# Side-chain swaps in an antibody against ribosomal protein L30e

The target was 50S ribosomal protein L30e from a Candidatus Aenigmatarchaeota archaeon.

Target sequence: MYIKVIFMKAANIIKDALKNKKLIIGTRTVTRGIKNGLVDTVIFASNCPEYIKSDLNYYAKITGMKLMEFEGNSAKLGETCGKPFNILVVGIKR

Starting antibody Fv, with heavy (HC) and light (LC) chains each numbered sequentially: VH: EVQLQQSGAELVKAGASVKLSCPASGLDFTFYFMHWVKQRPEQGLEWIGRINLGTGVTKFDPKFQGKATITADTSSNTAYLQLSSLTSEDTAVYYCARALLMYLEYWGQGTTLTVSS VL: DIQMTQSSSSFSVSLGDRVTITCKATEDIISILAWYQQKPGSAPRLLISGASILETGVPSRFSGSGSGKDYTLSITSLQTEDVATYYCQQAYQLPYTFGGGTKLEIK

The two are predicted to dock like this:
């Protein structure tokens, strides 16, 4: 019997966070949540600017929060969040 | 604890292919990137590409498009680098490096590949 | 592609010296730069990320600075274990690229 290896999808994590009202949307709001110790996981769009990603890398290192790339661009991330606008960064509350 | 134990040295004939492995242990490996870096004495360090261990998405230096394939197996926590159509220019040490994103925090010990004519 | 140039390939140094290693990018990389230390027979070790952020476990005698295209790694009071080759790397734009390395040698 062959067992298929399946990669995890960030979209499923986001949809679960939406259902549980734990999703934080937007770079500024997520950054504030990180600094206040409220964020477990950050997910960023594939077209997220490098300076934002460098800052997120630093925060993940010092806080132990998880960092994950979304499998699409900011338009797709916005769509996944049920929003009509582009989203570069989302966070999942602890 | 993170442990990157790369596969042992390889001696392979020109024209063949080789698949190098980078097993990792430790916590949830799917929240990391695995990068591959080539080192030759006269060429220094060259970034080959990376794989998102959570999504399987890869990125490559265009120089290595068609030469290198990067894969991962999440059930065994192992990343792979396959090199095709080997030439003497592929003789090098190949490192895997785990990263949260772009800064290469933990490196494997390197695998020496020698391509013989 | 962004090219990274380390103008000195080697320095002869003495224990206790202050050593400064330079790295220049062909484009502004807005401090998205790393420094690595590599000893013979070993893999590189990340010392500094974001041009100036010291990695955990790296001695405080190491520091990084710079902006735009020009970056430096400094070692105050050089120790014997600091004898190695040092590489810069930009992570601002794919493909990531490394400098050619600067080797420190004891006089």
């Amino acid at each position: 019997m062959y067992i298929k290896v399946i990669f995890m999808k960030a979209a499923n994590i986001i949809k679960d966070a939406l259902k549980n009202k734990k999703l934080i949307i937007g770079t500024r709001t997520v950054t504030r949540g990180i600094k206040n110790g409220l964020v477990d996981t950050v997910i960023f769009a594939s077209n997220c600017p490098e300076y934002i990603k460098s800052d997120l890398n630093y925060y993940a290192k010092i806080t132990g929060m998880k960092l994950m790339e979304f499998e699409g661009n900011s338009a797709k991330l916005g769509e996944t969040c049920g929003k009509p606008f582009n989203i570069l960064v989302v966070g999942i509350k602890r | 604890e993170v442990q990157l134990q790369q596969s042992g040295a390889e001696l392979v004939k020109a024209g063949a292919s080789v698949k190098l492995s980078c097993p990792a242990s430790g916590l949830d490996f799917t929240f990391y990137f695995m990068h591959w870096v080539k080192q030759r004495p006269e060429q220094g360090l060259e970034w080959i590409g990376r794989i998102n261990l959570g999504t399987g998405v890869t990125k490559f230096d265009p120089k290595f498009q068609g030469k290198a394939t990067i894969t991962a197996d999440t059930s065994s926590n192992t990343a792979y680098l396959q090199l095709s159509s080997l030439t003497s220019e592929d003789t090098a040490v190949y490192y895997c490096a785990r990263a949260l994103l772009m800064y290469l925090e933990y490196w494997g010990q390197g695998t020496t590949l020698t391509v013989s004519s | 592609d962004i090219q990274m140039t380390q103008s000195s390939s080697s320095f002869s140094v003495s224990l206790g010296d202050r050593v400064t290693i330079t790295c220049k990018a062909t484009e502004d990389i807005i401090s998205i730069l790393a420094w690595y230390q590599q000893k013979p027979g070993s893999a590189p070790r990340l010392l500094i990320s974001g041009a100036s952020i010291l990695e955990t476990g790296v001695p405080s005698r190491f520091s990084g600075s710079g902006s735009g295209k020009d970056y430096t790694l400094s070692i105050t009071s050089l120790q014997t274990e600091d004898v190695a080759t040092y590489y810069c790397q930009q992570a601002y734009q794919l493909p990531y690229t490394f400098g050619g390395g600067t080797k420190l040698e004891i006089k």

None of these binders was made or assayed, and every structure and outcome is a computed prediction.

## 1. HC N52S

HC N52, in CDR-H2, only grazed target E69. With serine in its place, predicted affinity rose sharply, and the variant became the baseline.

The serine hydrogen-bonded to the backbone of target E69. HC F33 gained contact with target L67 and M68, and HC K59 formed a salt bridge with target E69, although HC Y103 lost its hydrogen bond to target S54. The smaller side chain probably let the antibody settle closer to this target strand.

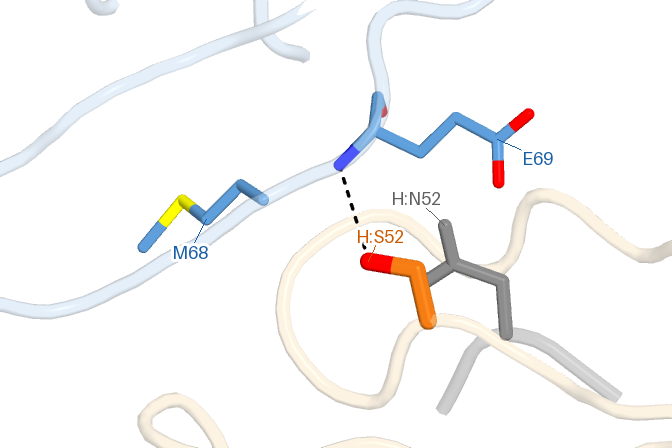
HC N52S beside target M68 and E69, with the old side chain gray, the new one orange and target residues blue. Dashes in these pictures mark polar contacts in a single prediction; only those that persist from model to model count as bonds in the text.

## 2. HC M102L

In CDR-H3, HC M102 rested against target K53, S54 and N57, with a backbone hydrogen bond to the last. Leucine left predicted affinity about level and was not adopted.

It lost target K53 but kept the other interactions, while HC F31 picked up target M68. Methionine's extra reach seemed dispensable.

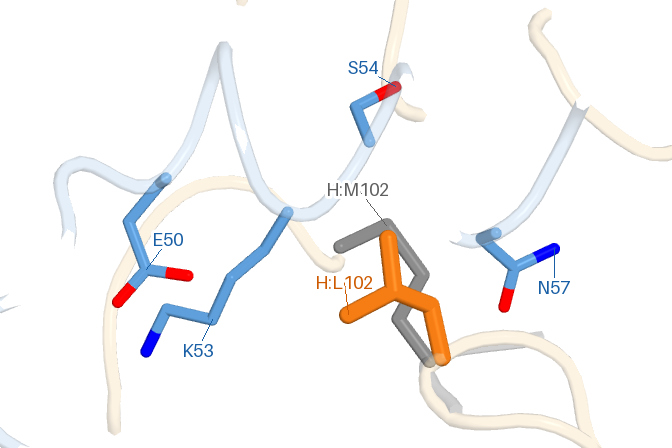
HC M102L with target E50, K53, S54 and N57.

## 3. HC F31R + F33Y + Y103R

In CDR-H1, HC F31 lay against target G64, M65 and K66, and HC F33 against target F44 and L67 through E69. HC Y103, in CDR-H3, brushed target S54 and N57. The variant was far inferior by the score.

HC R31 made only glancing contact, HC Y33 hydrogen-bonded to the target E69 backbone, and HC R103 engaged target N57. Despite polar gains elsewhere, HC S52 and HC L101 lost their hydrogen bonds to those same residues. The new bonds may have displaced better ones, but no single swap could be blamed.

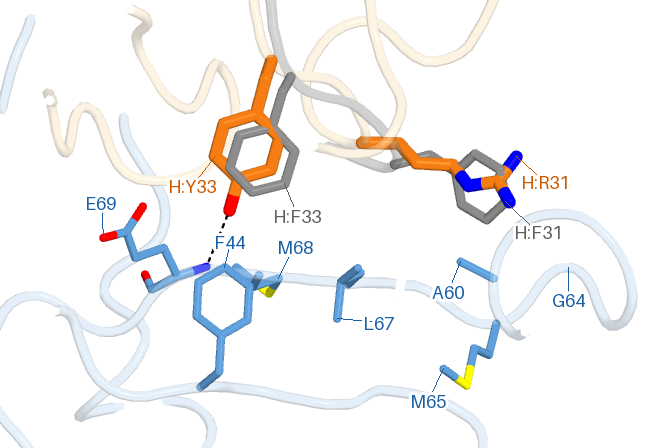
HC F31R + F33Y with target F44, A60, G64, M65 and L67 through E69.

## 4. HC S52Y

HC S52 was hydrogen-bonded to the backbone of target E69. Tyrosine brought a large decrease in predicted affinity.

It bonded to the target L67 backbone instead and leaned on target M68 and E69. HC F33 lost target L67 and M68, and HC R50 lost its salt bridge to target E69. The ring probably made room for itself at its neighbours' expense.

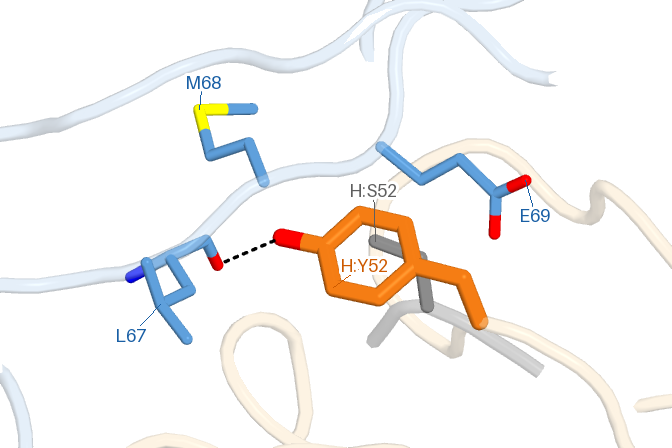
HC S52Y beside target L67, M68 and E69.

## 5. HC R50T

HC R50, in CDR-H2, paired with the negative target E69 but also sat near the positive target K53. Predicted affinity fell steeply with threonine.

The complex could not be modelled reliably, so the new contacts were unknown. The salt bridge was plausibly worth more than any relief from repulsion.

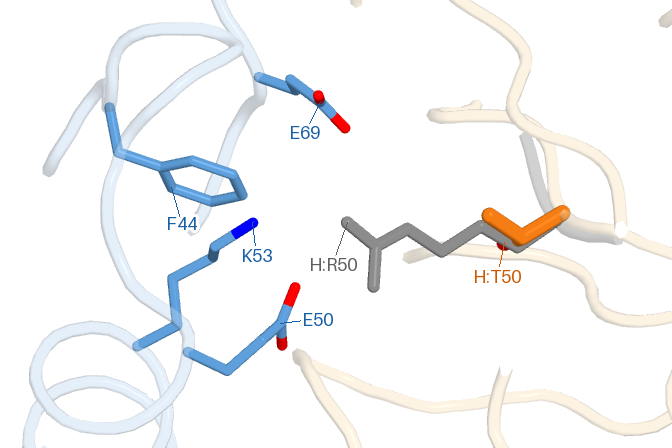
HC R50T overlaid on the baseline pose, with target F44, E50, K53 and E69.

## 6. HC R50D + K59R + Y103L

HC R50 and HC K59, both in CDR-H2, formed salt bridges with target E69, while HC Y103 skimmed target S54 and N57. Together, the swaps greatly decreased predicted affinity.

No dependable binding arrangement emerged. Aspartate might have suited target K53, but it would be expected to repel target E69. That reading fit the threonine result, though the other swaps may have contributed.

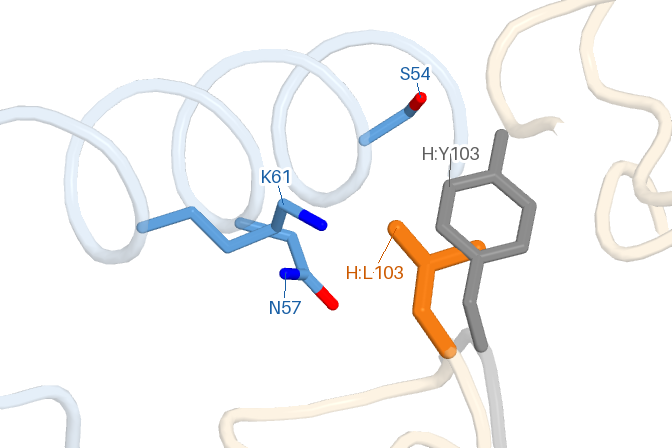
HC Y103L with target S54, N57 and K61.

## 7. HC F31L

The ring of HC F31 covered target G64, M65 and K66. Predicted affinity was essentially unchanged with leucine, and the baseline still carried only HC N52S.

Leucine retained contact with target K66 alone, suggesting that an aromatic ring was not essential in this background.

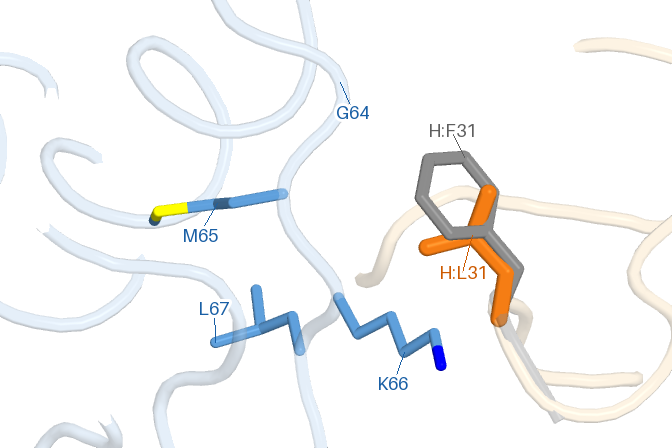
HC F31L beside target G64 through L67.

## 8. HC L53A + T55S + M102L

In CDR-H2, HC L53 lightly touched target F7, while HC T55 lay against target M68 and E69 and hydrogen-bonded to the latter's backbone. HC M102 met target K53, S54 and N57. Predicted affinity increased, and all three swaps entered the baseline.

HC A53 had no lasting contact, while HC S55 and HC L102 preserved their predecessors' hydrogen bonds. HC F31 gained target T41 and M68, and framework residue HC T74 left target F7. A trimmer CDR-H2 may have fitted the strand better. HC M102L had been neutral alone, which pointed toward the other swaps or the combination.

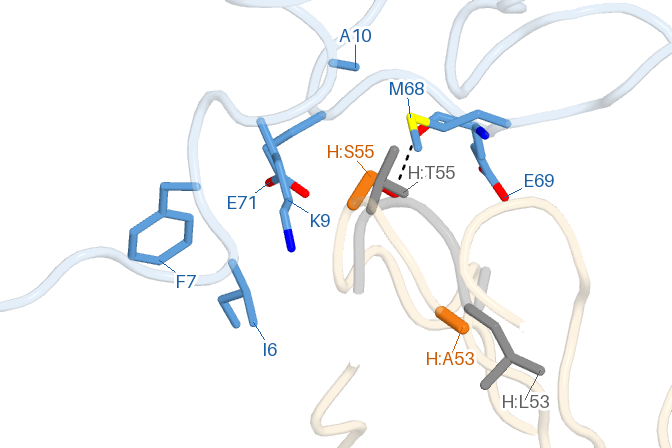
HC L53A + T55S with nearby target residues, including F7, M68 and E69.

## 9. HC V57R

HC V57, in CDR-H2, nestled against target E69 and E71. Arginine made the design far inferior by the score.

The antibody's placement became uncertain, leaving no contacts to explain the loss. Although its charge complemented the glutamates, arginine may have been too long for a site already engaged by HC R50 and HC K59.

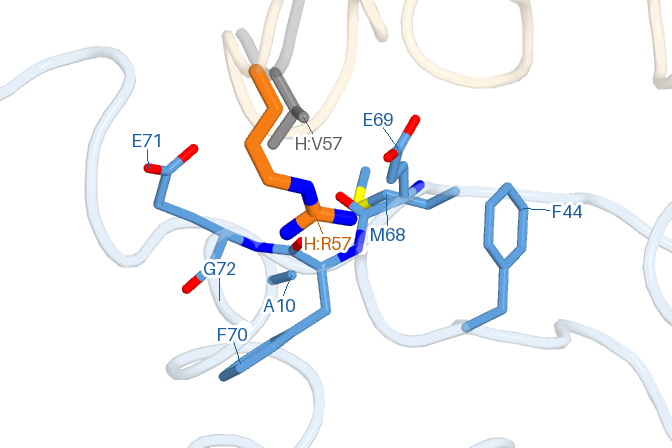
HC V57R overlaid on the baseline pose, near target A10, F44 and M68 through G72.

## 10. HC S52M

HC S52 sat against target E69 and bonded to its backbone. With methionine, predicted affinity fell a long way.

The new side chain touched target M68 without replacing the hydrogen bond. HC F33 lost target L67 and M68, as it had with tyrosine here, and HC F31 lost target T41. Asparagine, tyrosine and methionine had all trailed serine, suggesting a tight space suited to a small hydrogen-bonding residue.

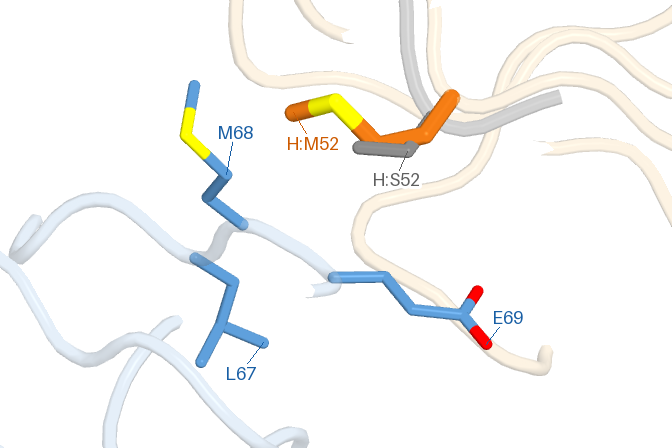
HC S52M beside target L67, M68 and E69.

## 11. HC L100H

HC L100, in CDR-H3, leaned on the target helix at A60 and K61. Predicted affinity decreased sharply with histidine.

The modelling gave no trustworthy complex. A polar ring was perhaps a poor match for alanine's methyl group and lysine's hydrocarbon stem.

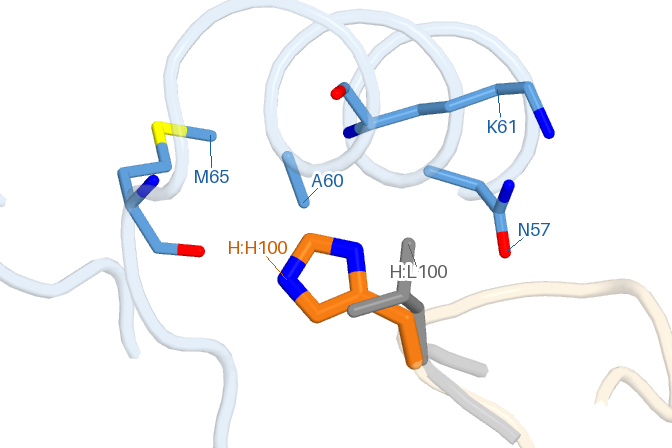
HC L100H overlaid on the baseline pose, with target N57, A60, K61 and M65.

## 12. HC S55F

HC S55 contacted target M68 and hydrogen-bonded to the target E69 backbone. By the score, phenylalanine was greatly inferior.

Its ring reached target A10, I43, M68 and E69, but the hydrogen bond disappeared and HC F31 lost target T41. Broader contact apparently could not replace the small hydroxyl-bearing side chain that both serine and threonine supplied.

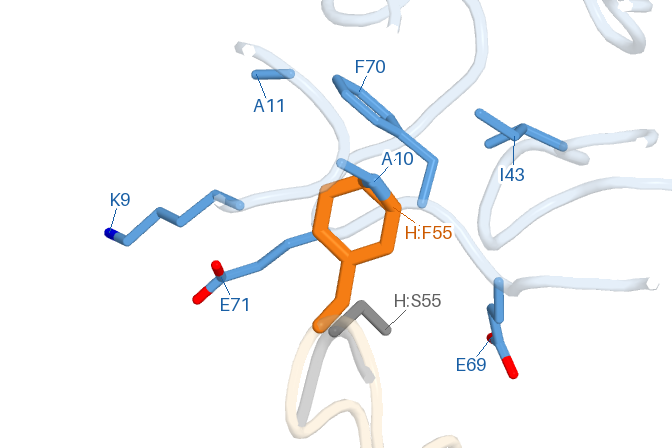
HC S55F with nearby target residues, including A10, I43 and E69.

## 13. HC F31V + L100N + L101K

HC F31 touched target T41, K66 and M68, and HC L100 met target A60 and K61. Its CDR-H3 neighbour HC L101 sat among target F44, K53, N57 and L67. Predicted affinity fell heavily for this combination.

No binding mode could be assigned with confidence. Lysine in a partly hydrophobic site near target K53 was one possible cause, but its effect could not be separated from the other swaps.

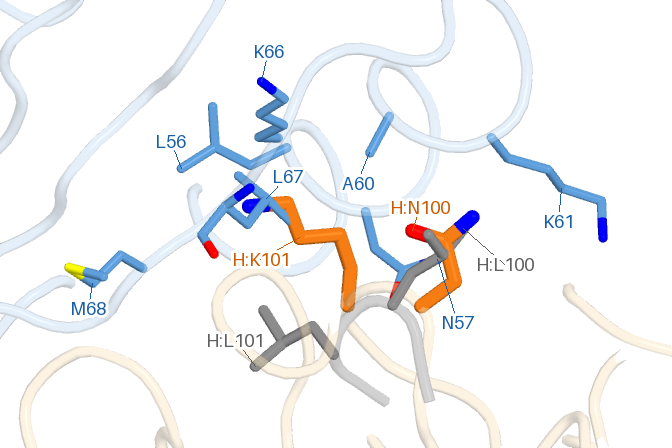
HC L100N + L101K overlaid on the baseline pose, with target residues including N57, A60, K61 and L67.

## 14. HC Y32F

HC Y32, in CDR-H1, made only faint contact with target L67. Predicted affinity held roughly steady with phenylalanine, and the baseline kept tyrosine.

The new ring was just as marginal, so the hydroxyl probably contributed little.

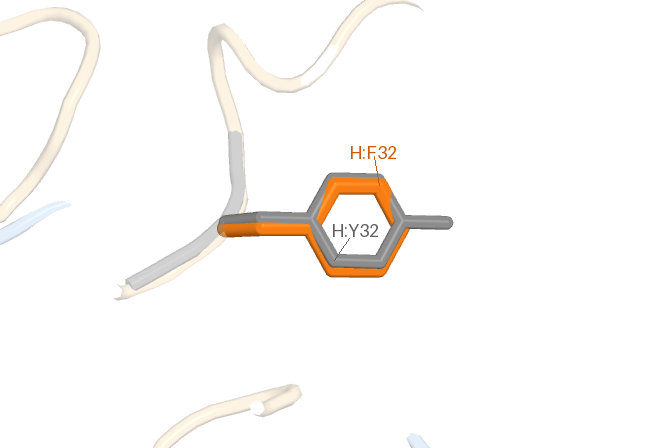
HC Y32F, with no target residue close enough to be drawn.

## 15. HC F31I

HC F31 spanned target T41, K66 and M68. Isoleucine produced a large fall in predicted affinity.

It held only target K66, and HC S55 lost target M68. Leucine had also held only target K66 without a penalty, so size alone was no explanation. Isoleucine's branching near the backbone may have fitted poorly, or the ring may have mattered more in the newer baseline.

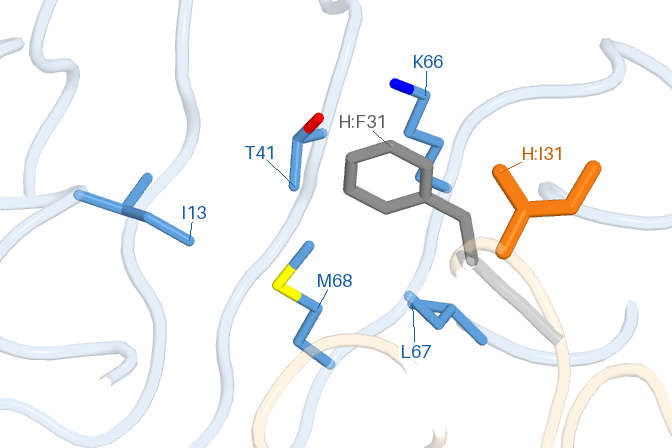
HC F31I with target I13, T41 and K66 through M68.

## The resulting design

The best design was variant 8, which carried HC N52S + L53A + T55S + M102L and was far superior to the start by the score.

Final sequence: VH: EVQLQQSGAELVKAGASVKLSCPASGLDFTFYFMHWVKQRPEQGLEWIGRISAGSGVTKFDPKFQGKATITADTSSNTAYLQLSSLTSEDTAVYYCARALLLYLEYWGQGTTLTVSS VL: DIQMTQSSSSFSVSLGDRVTITCKATEDIISILAWYQQKPGSAPRLLISGASILETGVPSRFSGSGSGKDYTLSITSLQTEDVATYYCQQAYQLPYTFGGGTKLEIK

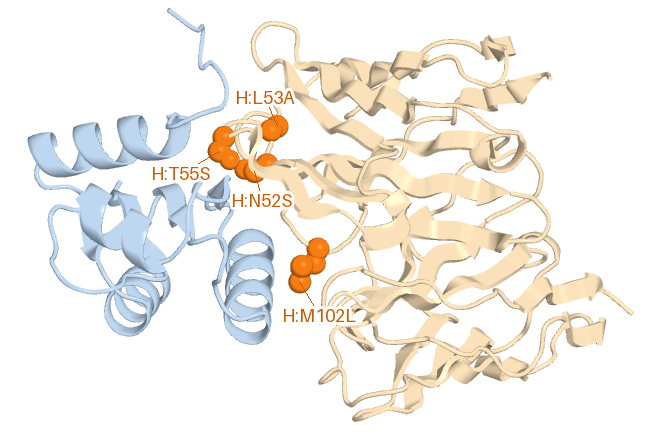
The final complex, with the target pale blue, the binder pale orange and side chains that differ from the start as orange spheres.

## What this target wants from a binder

The predictions favored a close, polar fit around target E69: small hydroxyl-bearing residues at HC 52 and HC 55 to bond with its backbone, and positive HC R50 and HC K59 to pair with its charge. Compact HC V57 and aromatic HC F33 lined the same strand.

Along the target helix, they favored nonpolar CDR-H3 side chains, with leucine at HC 100 and either leucine or methionine at HC 102. HC L101 bridged helix and strand, though like HC F33 and HC K59 it was never swapped alone. The unedited light chain added contacts with target E50, Y51 and S54, plus a salt bridge from LC E55 to target K61.

The predictions argued against bulk at HC 52 or HC 55, arginine at HC 57, a polar residue at HC 100, isoleucine at HC 31, and loss of the positive charge at HC 50. Above all, they favored keeping the hydrogen bonds to the target E69 backbone over gaining contact through larger side chains.